# Fitting an antibody to a plasmid stabilization protein

A tryptophan projects from a helix of the target, a plasmid stabilization system protein from Bacillota, and meets both the heavy and light chains of an antibody Fv. The site around it spans helical surfaces and the target's C-terminal tail. Every structure and binding outcome here is computed, not measured.

Target sequence: MQEYKVILTWEAVYDITQIAEYIETKFGRERADQFQYDIQQEIEKLGYQTERFLKTQLFYRNYAIHKKPFSPSIIFYVKIEFTDEIHVLRVLREERNWEKMLEKQQKYTYPE

Starting antibody: VH: QVQLQESGPGLVKPSETLSLTCTVSGFSVSLRVNHWVRQAPGKGLEWLGVIVPFGITYYNTPFTSRLTISVDTSKNQFSLKLSSVTAADTAVYYCARLTNRPFEHWGQGTLVTVSS VL: EIVLTQSPDFQSVTPKEKVTITCRASQSVDDFLHWYQQKPDQSPKLLIKHASTLVSGIPSRFSGSGSGTDFTLTINSLEAEDAATYYCQQSYSQPFTFGQGTKLEIK

Co-folded model of the target and the binder:
């Protein structure tokens, strides 16, 4: 089984930050700390999981965008096989119109 | 209300390591984007680097070999260490946090002087 | 690295007049360009984010415009409290960079 390096876009970083801020404000620090632990585990698993998650009908630069449930959010990523990388593009709430948001998103920015 | 406070020695000898801490109140330091910026006396602002969620760091090119940014979640702090300092590293050092890419929350700044 | 060049470096201005400060990027930063105000012995304060969005709590006499490589900060009736140094900053790509600053003084 090939292991992939997991890379976050700035958009994904800020999505995670906004969710954590919401949780901390509404439910307190203990719940926000649990969110941090949980989402870190799920993102790291993207690099070595053997099972495939559902593809959306959407693409980023010829890569199919996949979704991984992380209720009440969804982790959206692409798999770049020639560099052995997984790029986490967004982390969006299930109830948002994420399909329209992803369709309109034409560019992602990276910390590196 | 989010507040950031820099702390550390105001005087550091040449060739030693400058070490600063930013204490954050109001929000957890983890799962946040935490920056260091400095300003030499009478000069403009210079971005030093950032630590993002999961401990990932990015440093401005001149500092990649000398700069370490880290987080201590138990104290709700993030820190800067700059090794092998010279007089050119004399500056006011700011910590800053963002919910977006622009710097929305700044500490008060702390002057660090590098002198014998 | 993306270089931001501000103009002018310094301007002495009469109260109530309109002030225009420009920022030019060495390559496109789309709208990832932000404006800060810094008064002596104070931390920078965000005025305008994403080229033209006024930050909550900032007076409406401040406005921003532009995209790509050419950006403008405008103060439409300068007040005495606006004497400060102004910086543009790009967050389009690392390293994040600031302009060299524009100092405004009151005549």
């Amino acid at each position: 089984m090939q292991e992939y390096k997991v890379i976050l876009t700035w958009e994904a970083v800020y999505d995670i930050t906004q969710i954590a801020e919401y949780i901390e404000t509404k439910f307190g620090r203990e719940r926000a700390d649990q969110f941090q632990y949980d989402i870190q585990q799920e993102i790291e698993k993207l690099g070595y999981q053997t099972e495939r998650f559902l593809k959306t009908q959407l693409f980023y630069r010829n890569y199919a965008i996949h979704k991984k449930p992380f209720s009440p959010s969804i982790i959206f990523y692409v798999k770049i096989e020639f560099t052995d990388e997984i790029h986490v593009l967004r982390v969006l709430r299930e109830e948002r119109n994420w399909e329209k948001m992803l369709e309109k998103q034409q560019k992602y920015t990276y910390p590196e | 209300q989010v507040q950031l406070q820099e702390s550390g020695p105001g005087l550091v000898k040449p060739s030693e390591t400058l070490s600063l801490t930013c204490t954050v109140s109001g929000f957890s330091v983890s799962l946040r984007v935490n920056h260091w910026v400095r300003q030499a006396p009478g000069k403009g602002l210079e971005w030093l680097g950032v630590i993002v969620p999961f401990g990932i760091t990015y440093y401005n090119t001149p500092f990649t070999s000398r700069l370490t940014i880290s987080v201590d979640t138990s104290k709700n702090q993030f820190s800067l260490k700059l090794s092998s300092v010279t007089a050119a590293d004399t500056a006011v050092y700011y910590c800053a946090r963002l919910t977006n890419r622009p710097f929305e929350h700044w500490g008060q700044g702390t002057l660090v002087t590098v002198s014998s | 690295e993306i270089v931001l060049t501000q103009s002018p470096d310094f301007q002495s201005v009469t109260p109530k007049e309109k002030v225009t400060i420009t920022c030019r990027a060495s390559q496109s930063v789309d709208d990832f360009l932000h404006w800060y105000q810094q008064k002596p012995d104070q931390s920078p304060k965000l005025l305008i984010k994403h080229a033209s969005t006024l930050v909550s709590g900032i007076p409406s006499r401040f406005s921003g415009s532009g995209s790509g490589t050419d950006f403008t900060l405008t103060i439409n009736s300068l007040e005495a409290e606006d004497a400060a140094t102004y910086y543009c900053q790009q967050s389009y790509s690392q390293p994040f960079t600031f302009g060299q600053g524009t100092k405004l003084e009151i005549k």

Numbering runs sequentially along each chain. Antibody residues are marked heavy or light, and all others belong to the target. Each step edits the template, the best design so far, which changes only where stated.

## Step 1: heavy p.Leu31Lys and p.Arg101Gly

Heavy Leu31, in CDR-H1, rests against target Ala20, Phe35 and Gln36, with a backbone hydrogen bond to Thr17. Heavy Arg101, in CDR-H3, forms a salt bridge with Glu11, lies against Tyr14 and hydrogen-bonds to Thr109. Do lysine and glycine in their places strengthen the antibody's hold?

No, predicted binding gets much weaker, and no reliable pose emerges. Lost nonpolar packing and a lost salt bridge are both plausible causes, which this step cannot separate.

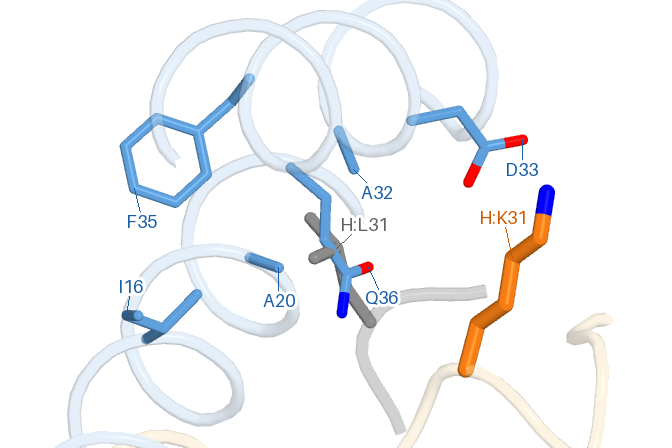
Heavy p.Leu31Lys, with the old side chain gray, the new one orange, and target residues including Ala20, Phe35 and Gln36 blue. Here and below, any dashes link polar atoms that lie close in one sampled model; the text counts only contacts that most of the models share.

## Step 2: heavy p.Phe54Tyr and p.Thr99Asp

Heavy Phe54, in CDR-H2, nestles among target Leu8, Ile16, Ile39, Gln40 and Ile43. Heavy Thr99, in CDR-H3, only grazes Tyr14 and Glu21. In which direction do these edits push binding?

Sharply downward, by prediction, leaving the pose uncertain. The added hydroxyl may suit the greasy pocket poorly, or the aspartate may repel Glu21.

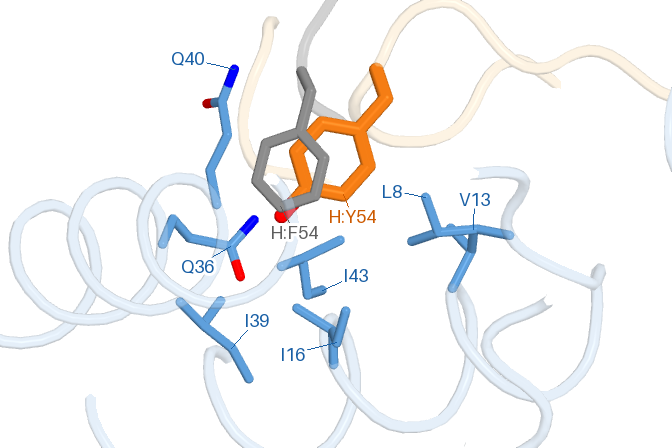
Heavy p.Phe54Tyr among target Leu8, Ile16, Ile39 and Ile43.

## Step 3: heavy p.Thr99Val and p.Arg101Glu

Heavy Thr99 sits at the fringe of Tyr14 and Glu21, while heavy Arg101 pairs with Glu11. Is binding lower or higher after they become valine and glutamate?

It is predicted to be far lower, with no dependable pose to inspect. Placing a negative charge near Glu11 is a likely cause, although the valine may contribute.

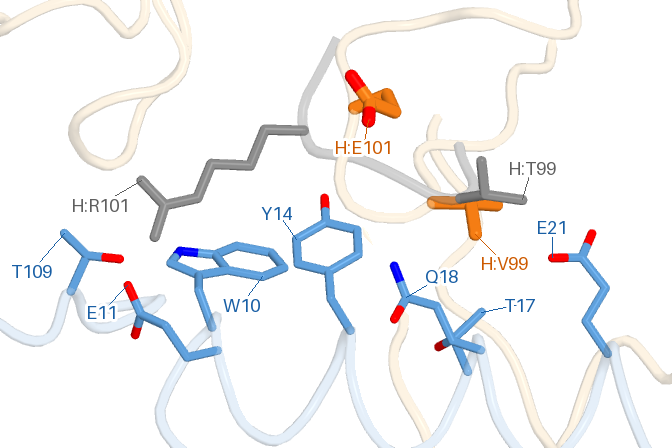
Heavy p.Arg101Glu and p.Thr99Val, laid onto the template's pose near target Glu11, Tyr14 and Glu21.

## Step 4: light p.Gln94Asn

Light Gln94, in CDR-L3, leans on Pro111 in the target's tail and hydrogen-bonds to its backbone. If the antibody carried asparagine here, would binding get stronger?

Yes, it is expected to get stronger, and the edit enters the template. The Pro111 contacts persist, heavy Val50 meets Trp10 and light Phe32 meets Thr109, although heavy Asn76 loses its packing against Arg29. The shorter amide may let neighbouring residues settle closer.

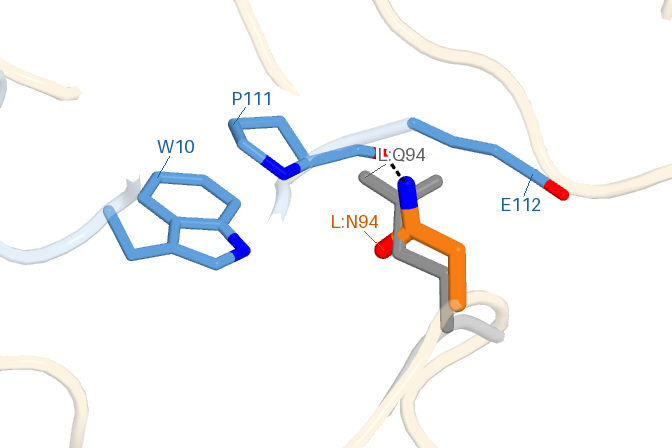
Light p.Gln94Asn beside target Trp10, Pro111 and Glu112.

## Step 5: heavy p.Phe27Tyr

In this template, heavy Phe27 of CDR-H1 lies against Glu21 and Glu24. Does adding a hydroxyl to its ring tighten the hold?

No, predicted binding stays roughly where it was. The tyrosine only brushes Glu24, and heavy Ser30 loses its hydrogen bond to Gln36, among other losses. The ring's packing here probably contributes little.

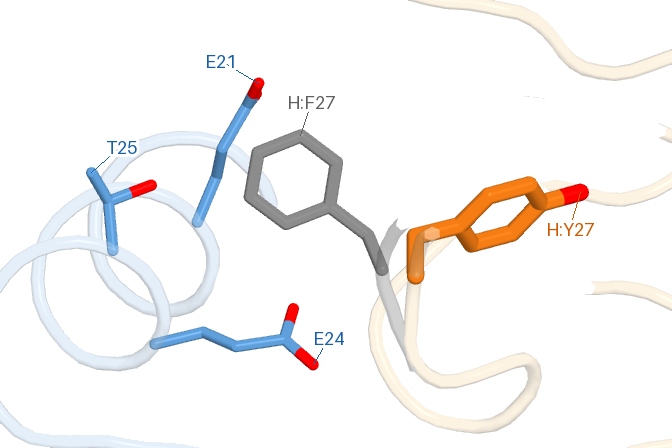
Heavy p.Phe27Tyr near target Glu21, Glu24 and Thr25.

## Step 6: heavy p.Asn100Met

Heavy Asn100, in CDR-H3, makes only glancing contact with Tyr14. Which way does methionine push binding?

Downward, in the prediction. Methionine engages Tyr14 no better, while heavy Leu98 loses its packing there and heavy Val50 leaves Trp10. The cost may be indirect, arising from the loop's shape.

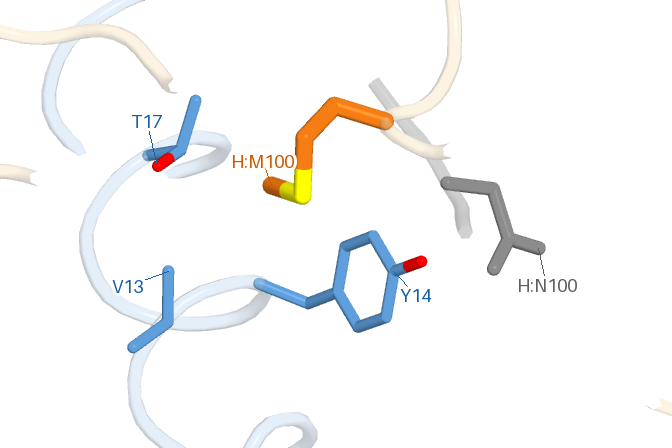
Heavy p.Asn100Met near target Val13, Tyr14 and Thr17.

## Step 7: heavy p.Arg101Gly

Heavy Arg101 still links Glu11, Tyr14 and Thr109. Is binding lower or higher with glycine here as the only edit?

Computed binding is much lower, and no trustworthy pose remains. This edit alone could therefore explain step 1. Arginine probably matters because it combines positive charge, hydrogen bonding and reach, a combination neither glycine nor glutamate offers.

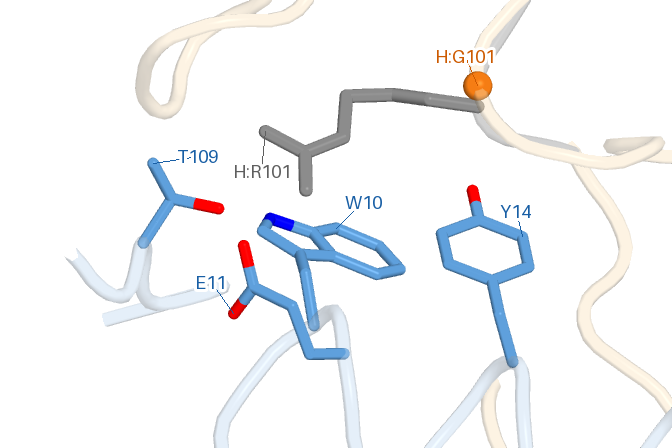
Heavy p.Arg101Gly, laid onto the template's pose beside target Trp10, Glu11, Tyr14 and Thr109.

## Step 8: heavy p.Ser28Thr and p.Arg32Tyr

In CDR-H1, heavy Ser28 touches Arg29 and makes a backbone hydrogen bond to Glu24. Heavy Arg32 lies along Glu21 and forms a salt bridge with Glu24. If the antibody carried both edits, would binding get stronger?

Yes, predicted binding strengthens, and both join the template. Threonine hydrogen-bonds to Glu24 and stays against Arg29, while tyrosine covers Thr17 and Glu21. The salt bridge thus appears dispensable, though neither edit can take sole credit.

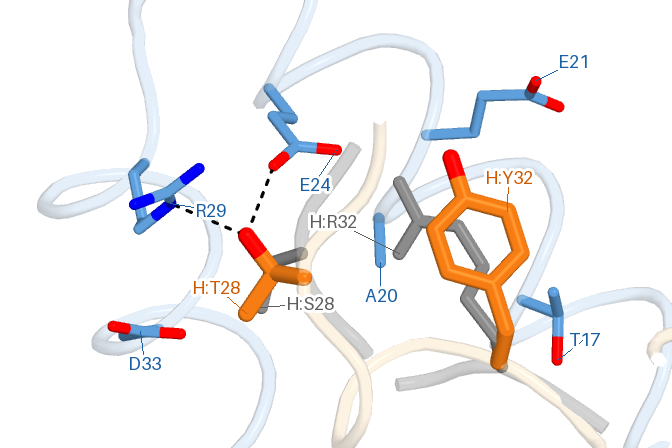
Heavy p.Arg32Tyr and p.Ser28Thr with target Thr17, Glu21, Glu24 and Arg29.

## Step 9: heavy p.Phe27Tyr and p.Leu31His

Heavy Phe27 now scarcely reaches Glu24, while heavy Leu31 sits among Ala20, Glu24, Ala32 and Gln36. Do tyrosine and histidine strengthen the hold?

No, modelled binding is about the same. Tyrosine finds no lasting contact, while histidine keeps much of the packing and hydrogen-bonds to Glu24 and Asp33. Those bonds may only repay the cost of taking polar groups out of water.

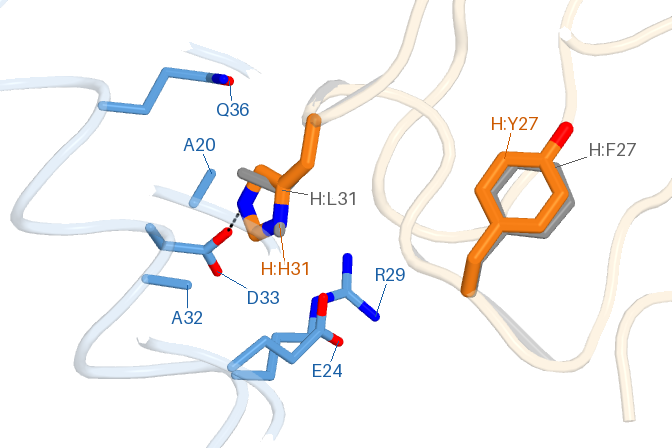
Heavy p.Leu31His and p.Phe27Tyr with target Ala20, Glu24, Asp33 and Gln36.

## Step 10: light p.Asp31Thr

Light Asp31, in CDR-L1, has no persistent contact with the target. In which direction does threonine push binding?

Upward, by prediction, so the template takes this edit. Threonine also stays clear of the target, but neighbouring light Phe32 gains packing against Thr109. Direct contacts do not explain the gain, which may reflect a small loop adjustment.

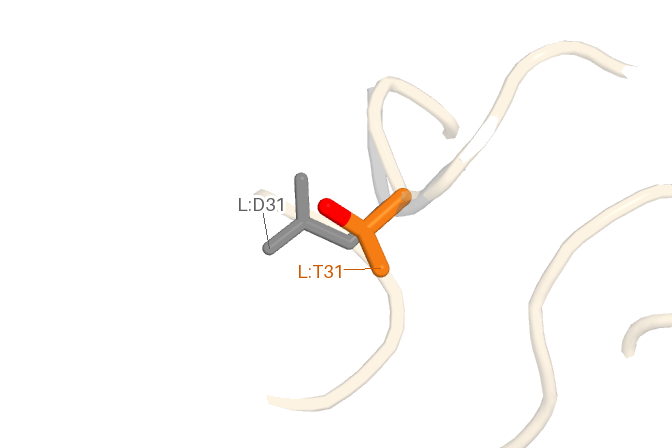
Light p.Asp31Thr, with no target residue near enough to draw.

## Step 11: heavy p.Phe27Asn and p.Phe54Met

Heavy Phe27 skims Glu24, whereas heavy Phe54 fills the pocket lined by Leu8, Ile16, Gln36, Ile39, Gln40 and Ile43. Is binding lower or higher after both rings are replaced?

Predicted binding is lower. Methionine reaches only Gln40 and Ile43, and heavy Arg101 loses its bonds to Glu11 and Thr109. The asparagine remains peripheral, so an underfilled pocket seems the likelier cause, though the edits are not tested apart.

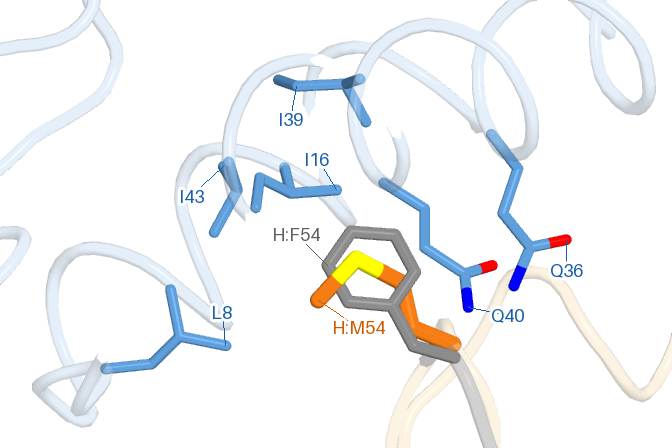
Heavy p.Phe54Met among target Leu8, Ile16, Gln40 and Ile43.

## Step 12: heavy p.Thr28Asn

Heavy Thr28 hydrogen-bonds to Glu24 through both backbone and side chain, and rests against Arg29. If it became asparagine, would binding get stronger?

No, it is expected to weaken greatly instead. Asparagine keeps Arg29 but bonds to Asp33 in place of Glu24, and heavy Leu31 also loses Glu24. A small hydroxyl side chain, whether serine or threonine, seems to position this loop better.

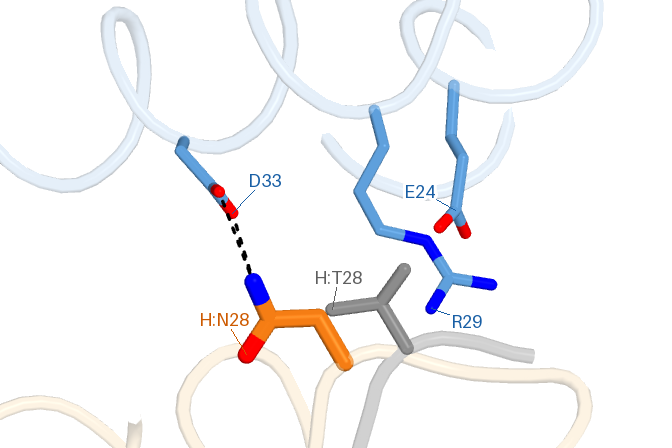
Heavy p.Thr28Asn with target Glu24, Arg29 and Asp33.

## Step 13: heavy p.Leu31Lys and light p.Ser93Ile

Heavy Leu31 contacts Ala20, Glu24, Ala32 and Gln36, while light Ser93, in CDR-L3, has no stable target partner. Do lysine and isoleucine strengthen the hold?

No, computed binding gets far weaker. Lysine forms salt bridges with Glu24 and Asp33 but leaves Ala20, and heavy Thr28 loses Arg29 and its backbone bond to Glu24. Isoleucine merely grazes Tyr110. The new charge pairs may not compensate for disturbing CDR-H1, although the light edit could share the blame.

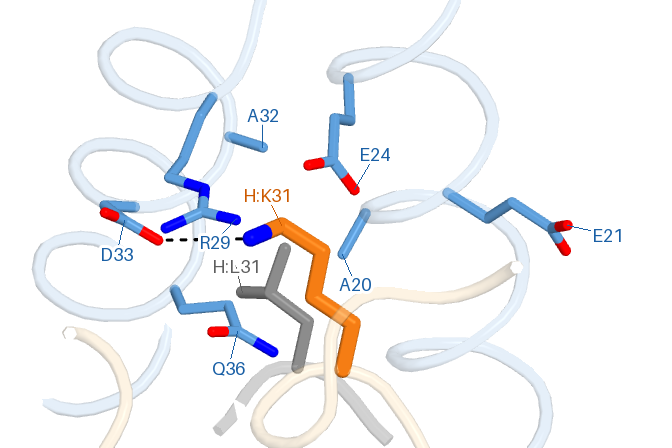
Heavy p.Leu31Lys with target Ala20, Glu24, Asp33 and Gln36.

## Step 14: heavy p.Val52Thr

Heavy Val52, in CDR-H2, presses against Trp10 and Val13. In which direction does the similarly shaped threonine push binding?

Steeply downward, in the prediction. Threonine touches the same residues, but the pose shifts and heavy Thr28 trades Glu24 and Arg29 for Asp33. A hydroxyl in place of a methyl is probably costly against this nonpolar patch.

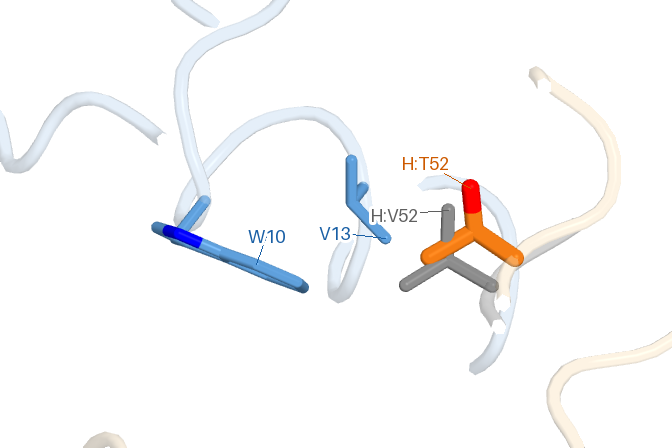
Heavy p.Val52Thr against target Trp10 and Val13.

## Step 15: heavy p.Tyr32Asn and p.Leu98Ala

Heavy Tyr32 covers Thr17 and Glu21, and heavy Leu98, in CDR-H3, just reaches Tyr14. Is binding lower or higher after both shrink?

It is predicted to be much higher, and both edits enter the template. The new side chains hardly meet the target. However, heavy Pro53 gains packing against Thr17, heavy Arg101 adds a backbone hydrogen bond to Tyr14, and light Asp30 forms a salt bridge with Lys107. Some other contacts lapse, but less bulk may let the loops seat better overall. Each edit's share is unknown.

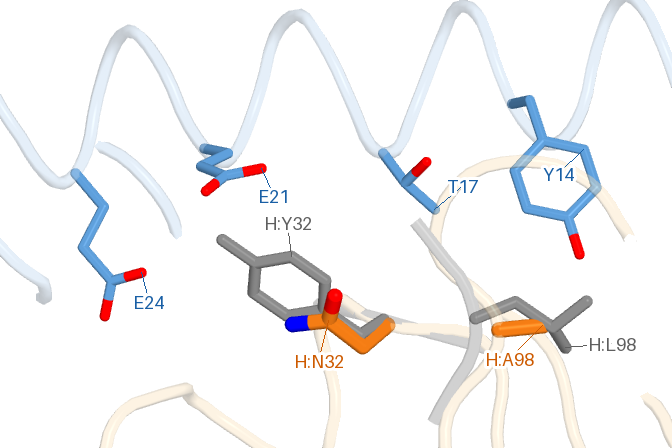
Heavy p.Tyr32Asn and p.Leu98Ala near target Tyr14, Thr17 and Glu21.

## Step 16: heavy p.Ser30Gly and light p.Phe96His

Heavy Ser30, in CDR-H1, makes a backbone hydrogen bond to Gln36, and light Phe96, in CDR-L3, lies against Trp10. If the antibody carried glycine and histidine here, would binding get stronger?

No, predicted binding weakens instead. Both contacts survive, but heavy Val33 and heavy Val50 lose Trp10. A more polar ring may loosen the cluster around the tryptophan, or glycine may make its loop too flexible.

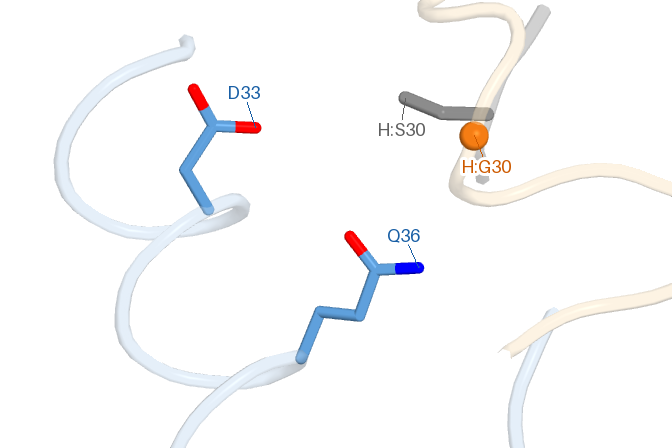
Heavy p.Ser30Gly beside target Asp33 and Gln36.

## Step 17: heavy p.Thr99Ser

Heavy Thr99 lightly brushes Tyr14. Does trimming it to serine strengthen the hold?

No, modelled binding stays essentially unchanged. Serine brushes Tyr14 too, and although heavy Arg101 loses its backbone bond to that residue, the missing methyl appears to matter little.

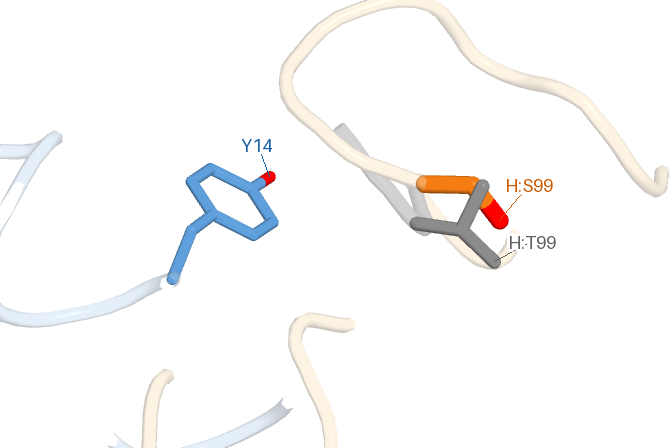
Heavy p.Thr99Ser beside target Tyr14.

## What this target wants

The best design is the template from step 15, predicted to bind far better than the start. Relative to that start, it carries heavy p.Ser28Thr, p.Arg32Asn and p.Leu98Ala, with light p.Asp31Thr and p.Gln94Asn.

Final antibody: VH: QVQLQESGPGLVKPSETLSLTCTVSGFTVSLNVNHWVRQAPGKGLEWLGVIVPFGITYYNTPFTSRLTISVDTSKNQFSLKLSSVTAADTAVYYCARATNRPFEHWGQGTLVTVSS VL: EIVLTQSPDFQSVTPKEKVTITCRASQSVDTFLHWYQQKPDQSPKLLIKHASTLVSGIPSRFSGSGSGTDFTLTINSLEAEDAATYYCQQSYSNPFTFGQGTKLEIK

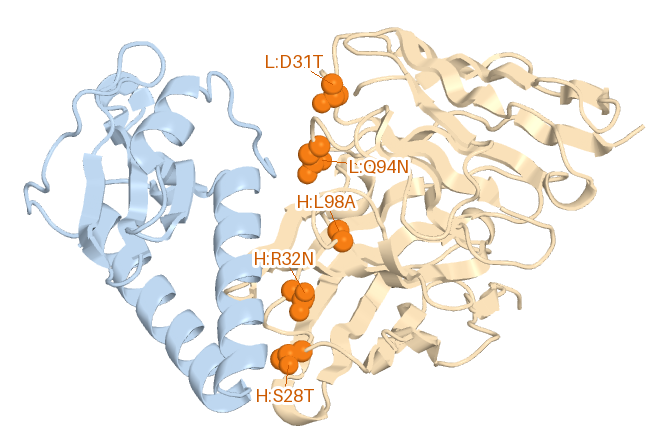
The final complex, with the target pale blue, the antibody pale orange and side chains that differ from the start as orange spheres.

The predictions favor a nonpolar core, with heavy Phe54 filling the pocket around Ile16 and Ile39, and heavy Val33, heavy Val50, heavy Val52 and light Phe96 surrounding Trp10. Around that core, they favor heavy Arg101 facing Glu11, heavy Thr28 bonding to Glu24, and the short amide of light Asn94 at the backbone of Pro111.

Smaller side chains at heavy positions 32 and 98 are favored as a pair, as is threonine over aspartate at light position 31. Heavy position 31 suits leucine and appears to tolerate histidine, while heavy positions 27 and 99 accept conservative edits.

The predictions argue against removing heavy Arg101, making heavy Val52 polar, or placing asparagine at heavy position 28 or methionine at heavy position 100. Less certainly, because the evidence comes from paired edits, they disfavor lysine at heavy position 31 and replacement of heavy Phe54 or light Phe96.